Researcher: A phenylalanine on a strand of YabP, a sporulation protein from Bacillota, marks the site for this nanobody. Numbering runs sequentially along each chain, not by an antibody scheme.

Target: MEEKRPVSARPHQLTARGRRSASVTGVKDVLSFDEQEVMLETELGLLQVKGQEMKVKRVALESGEVDMEGQIDSLVYSDAGHYRKSGESFLKRMLK

Starting nanobody: QVQLVETGGGLVQTGGSLRLSCKASGRTFNLLVMGWFRQAPGKERDFVAKIRLFEGITTYADSVKGRFTISRDNASNMVYLLMNNLKPEDTAVYYCAAARSLLKGQTSPEDYDYWGQGTQVTVSS

Modeller: That residue is target F33. Every structure and effect on binding discussed here is a computed prediction, not a measurement. Each trial alters the working design, meaning the best one so far.

Researcher: Binder L32, in CDR1, rests against target V30 and F33. What does L32→Y do?

Modeller: Predicted affinity decreases, and no reliable binding pose emerges. The larger, more rigid tyrosine may not fit the hydrophobic spot that leucine fills.

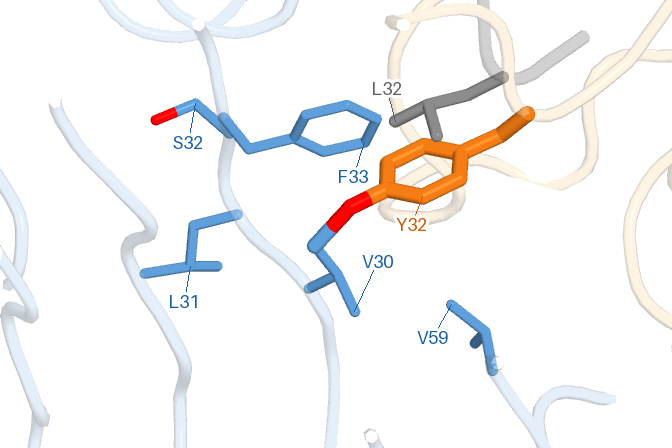
L32→Y near target V30, F33 and V59, with the old side chain gray, the new one orange and target residues blue. The close-ups each come from a single predicted structure, whose polar contacts are dashed; the text follows the consensus of the predictions, so the two can differ.

Researcher: In CDR3, binder S101 only grazes target L31 and S32. How does S101→L fare?

Modeller: It comes out behind in the prediction, with its placement uncertain. Light contact need not mean there is room for a bigger side chain.

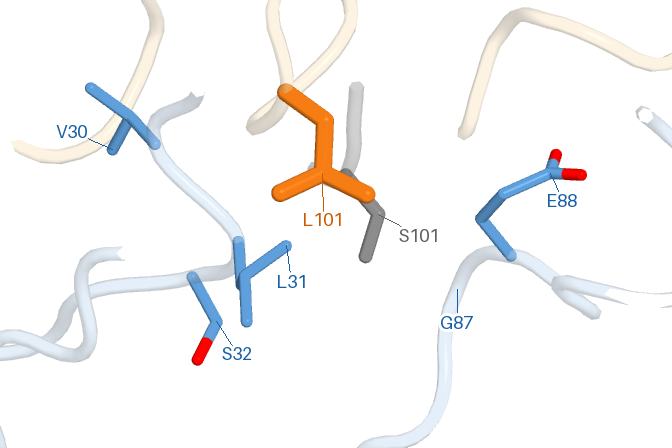
S101→L beside target V30, L31 and S32.

Researcher: Binder R27, in CDR1, forms a salt bridge with target E35. What about R27→W?

Modeller: The modelled interaction gets weaker. There is no dependable pose to inspect, but neutral tryptophan cannot supply the charge pairing, a likely cost.

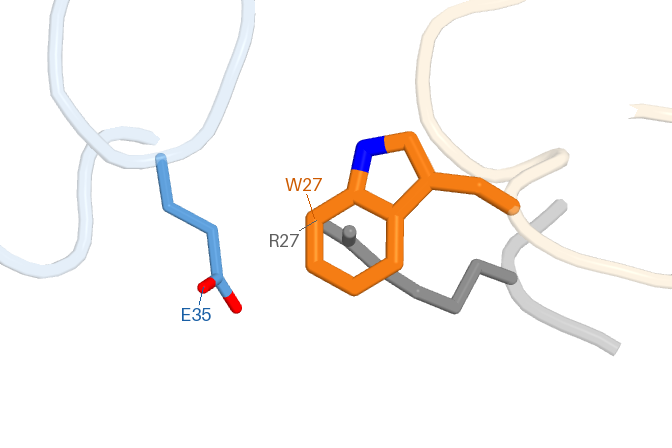
R27→W with target E35.

Researcher: And L32→D, at the binder leucine that meets target V30 and F33?

Modeller: That is a poorer predicted binder, with no settled pose. Putting a carboxylate against nonpolar side chains probably strips it of water without offering a partner.

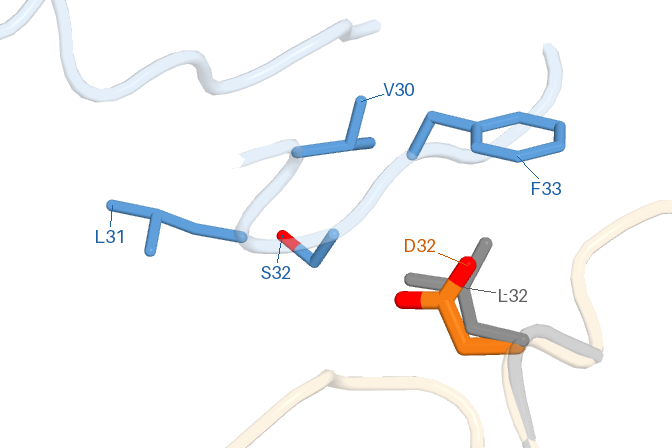
L32→D laid onto the earlier design's pose, near target V30 and F33.

Researcher: Binder N30, in CDR1, lies against target F33 and hydrogen-bonds to its backbone. What follows from N30→W?

Modeller: It underperforms in silico and cannot be placed with confidence. A bulky indole is unlikely to reproduce the bonding geometry of a small amide.

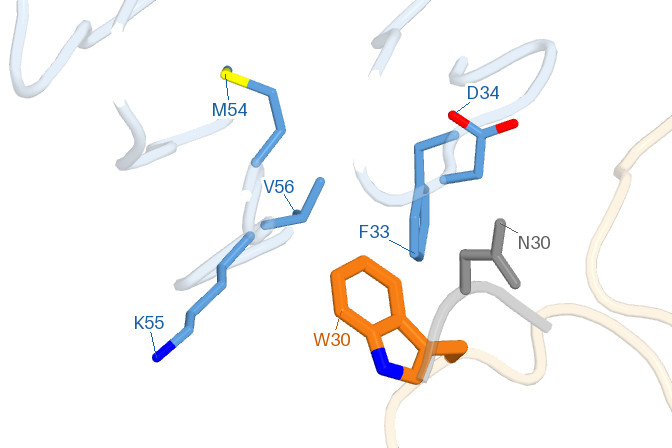
N30→W among target F33, M54, K55 and V56.

Researcher: Suppose the binder serine skimming target L31 and S32 takes a charge, as in S101→D?

Modeller: Predicted affinity decreases. The pose is too uncertain to show why, though aspartate is both larger than serine and harder to bury.

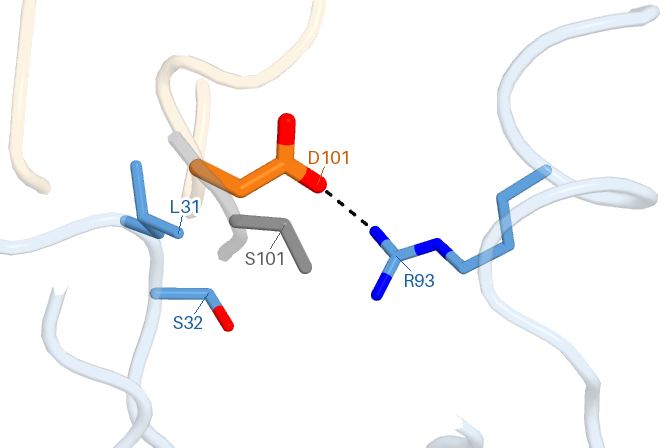
S101→D with target L31, S32 and R93.

Researcher: Binder F29, in CDR1, touches target F33, D34 and E35, while binder N30 bonds to the F33 backbone. How does F29→Y + N30→K do?

Modeller: The pair comes out behind in the prediction, without a trustworthy pose. Losing the amide may be responsible, but its effect cannot be separated from that of the added hydroxyl.

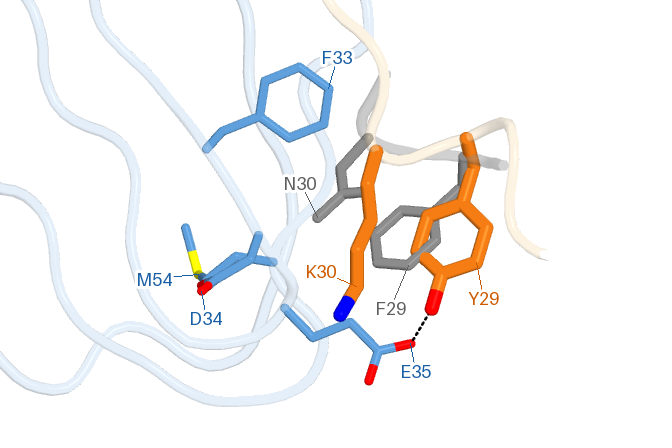
F29→Y + N30→K near target F33, D34, E35 and M54.

Researcher: F29→S + D113→A replaces that same ring, along with a CDR3 aspartate that has no lasting target contact. What happens?

Modeller: The modelled interaction gets weaker, and the docking is unresolved. I suspect the lost aromatic packing, although binder D113 could matter indirectly by shaping its loop.

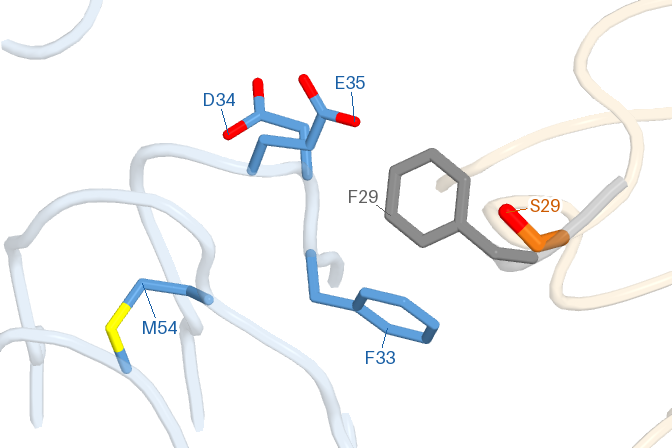
F29→S beside target F33, D34 and E35.

Researcher: L32→E puts a longer acid where the binder's leucine meets target V30 and F33. What is the result?

Modeller: A poorer predicted binder, lacking a clear pose. As with aspartate, the charge seems ill suited to this nonpolar patch, whatever its reach.

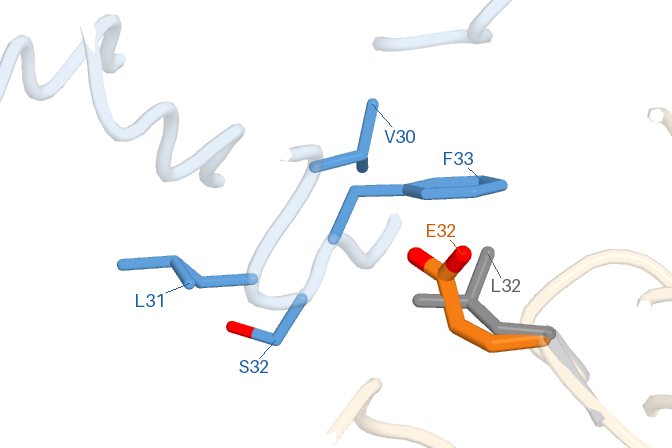
L32→E superposed on the earlier design's pose, with target V30 and F33.

Researcher: L32→R + G105→P puts a positive charge at that patch and replaces a CDR3 glycine with no steady target partner. How does it compare?

Modeller: It underperforms in silico, and no convincing complex appears. Proline may distort the loop, but the result also fits a preference for a nonpolar, leucine-sized residue at binder position 32.

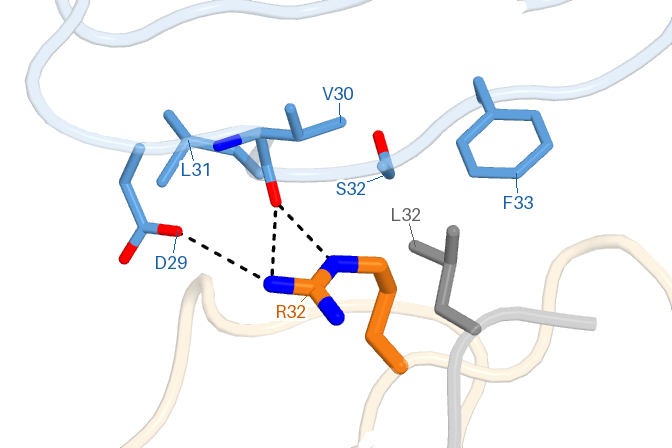
L32→R near target D29, V30 and F33.

Researcher: Binder R52, in CDR2, makes salt bridges with target E3 and D29. What does R52→P give?

Modeller: Predicted affinity decreases, leaving the pose in doubt. Proline offers little to replace those contacts, and its constrained backbone may disturb CDR2.

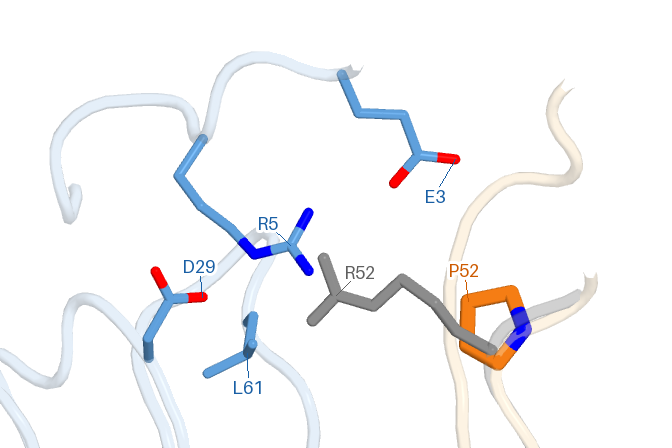
R52→P laid onto the earlier design's pose, with target E3, R5, D29 and L61.

Researcher: What about S101→I, where the binder's serine brushes target L31 and S32?

Modeller: It comes out behind in the prediction, with no firm placement. Taken with leucine and aspartate, this suggests that small size matters here. The starting sequence remains the working design.

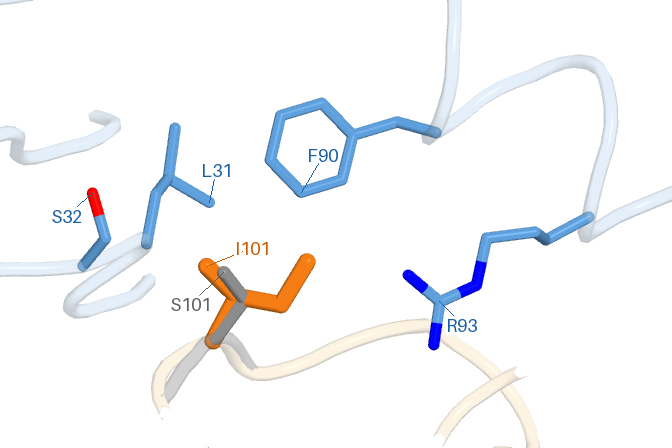
S101→I superposed on the earlier design's pose, near target L31, S32, F90 and R93.

Researcher: Binder K104, in CDR3, has no persistent target contact. What does K104→R do?

Modeller: Predicted affinity increases greatly, and this becomes the working design. The arginine lies against target K28 and makes a backbone hydrogen bond with target D29. The pose shifts: binder S101 now rests on target L31 and bonds to its backbone, and binder F54 reaches target R58. In exchange, binder R52, F54 and E55 lose their contacts with target D29, F33 and L61, respectively.

The charge is unchanged, so arginine's greater reach and flat guanidinium group may be what helps seat CDR3 along the target strand.

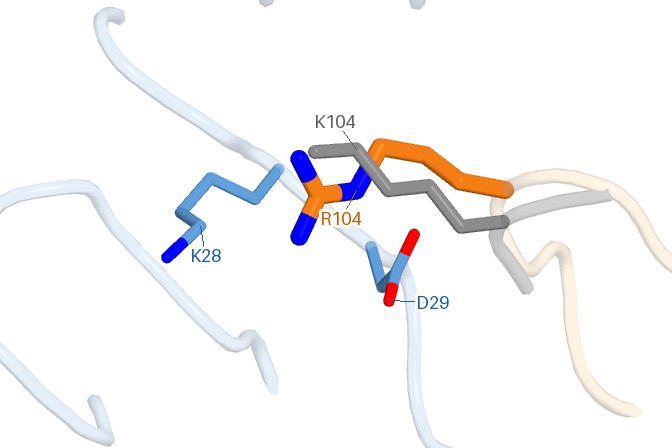
K104→R, with the old binder laid onto the new pose, beside target K28 and D29.

Researcher: Binder S101 now bonds to target L31, and binder D111, also in CDR3, has a backbone hydrogen bond with target K85. How does S101→Y + D111→Q fare?

Modeller: The modelled interaction gets weaker. In a shifted pose, the tyrosine still touches target L31 but lacks the hydrogen bond, and the glutamine finds no stable partner. Binder F29 leaves target D34, while binder L32 gains target V56 and binder E55 bonds to the backbone of target E62. The result fits a preference for a small residue at 101, though either replacement could be responsible.

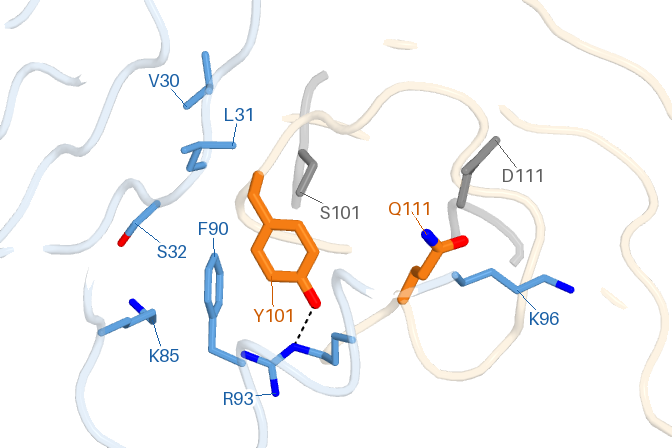
S101→Y + D111→Q with target L31, S32, K85 and R93.

Researcher: In the working design, binder R52 pairs with target E62, and binder R100, in CDR3, lightly contacts target L31, S32 and F33. What about R52→Y + R100→Y?

Modeller: That is a far poorer predicted binder, with no credible pose. Removing two positive charges near an acidic surface may contribute, but neither replacement is tested alone.

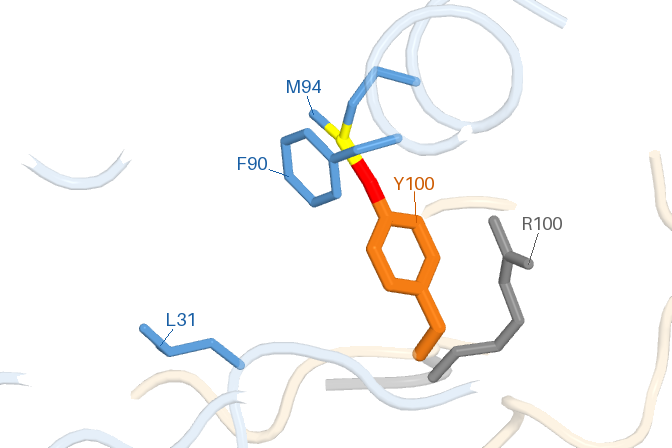
R100→Y near target L31, F90 and M94.

Researcher: R52→W + L102→I replaces the same partner of target E62, plus a CDR3 leucine that touches target L61 and bonds backbone to backbone with target V30. What is the outcome?

Modeller: It comes out far ahead in the prediction, and both replacements join the working design. The tryptophan lies against target R5 and L61, while the isoleucine keeps the leucine's contacts. The pose moves again. Binder F29 and N30 gain target K55, and N30 bonds to the backbone of target M54. Binder F29 loses target D34, and binder N30 and S101 give up their bonds to the backbones of target F33 and L31.

An indole can cover both a leucine and an arginine, which may outweigh the lost salt bridge. Isoleucine's branching may also favor an extended backbone, so the credit belongs to the pair.

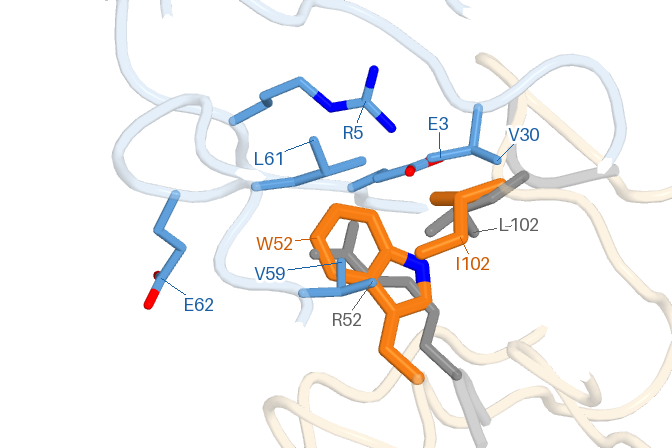
R52→W + L102→I among target R5, V30, L61 and E62.

Researcher: Binder N30 now touches target F33 and K55 and bonds to the backbones of target M54 and V56. Binder E110, in CDR3, forms a salt bridge with target K96. What does N30→I + E110→N do?

Modeller: It underperforms in silico. The isoleucine keeps only target F33, and the new asparagine makes no steady contact. Binder L32 trades target V56 for F33 and binder S101 gains target L31, while binder F29 and E55 lose target K55 and L61, respectively. The missing hydrogen bonds and the missing salt bridge are both plausible causes.

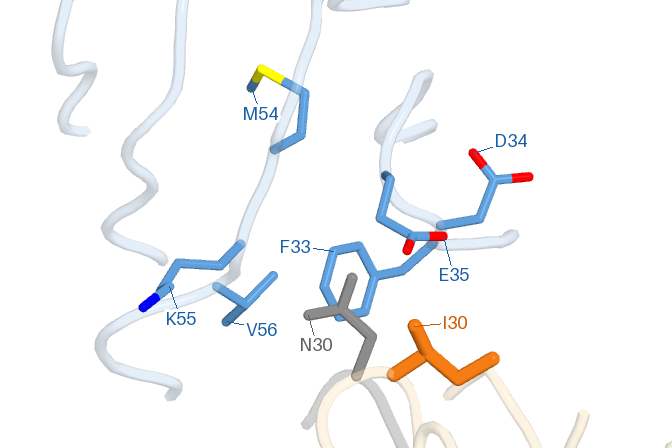
N30→I beside target F33, M54, K55 and V56.

Researcher: Which design is best overall?

Modeller: The one carrying R52→W + L102→I + K104→R. It is a far better predicted binder than the start, with a confidently modelled interface.

Final nanobody: QVQLVETGGGLVQTGGSLRLSCKASGRTFNLLVMGWFRQAPGKERDFVAKIWLFEGITTYADSVKGRFTISRDNASNMVYLLMNNLKPEDTAVYYCAAARSILRGQTSPEDYDYWGQGTQVTVSS

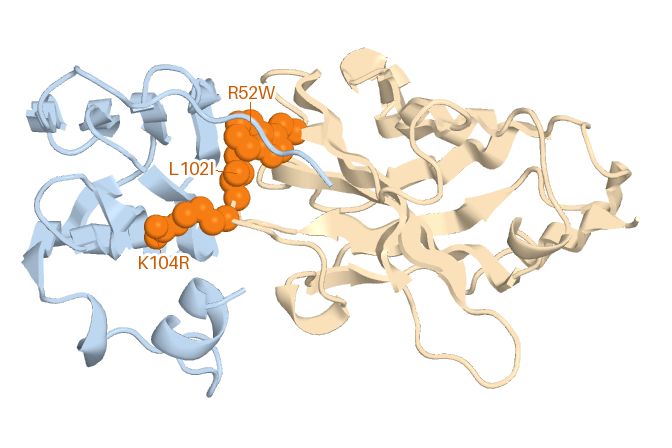
The final complex, with the target pale blue, the binder pale orange and side chains that differ from the start as orange spheres.

Researcher: So what does this target want from a binder?

Modeller: In CDR1, the predictions favor arginine at 27 opposite target E35, phenylalanine at 29 against target E35 and K55, a small amide at 30 for the target backbone, and leucine at 32 against target V30 and V56. In CDR2 they favor broad aromatic packing: tryptophan at 52 on target R5 and L61, supported only together with isoleucine at 102. Binder F54, never varied, covers target V56 through V59.

In CDR3, binder R100 and I102 pair backbones with target F33 and V30. Arginine at 104 is the one gain traced to a single replacement, and it ends up in salt bridges with target D29 and E41. Binder E110 complements target K96.

The predictions argue against charge or extra bulk at binder position 32, larger residues in place of serine at 101, proline at 52, and giving up the charge at 27 or the amide at 30.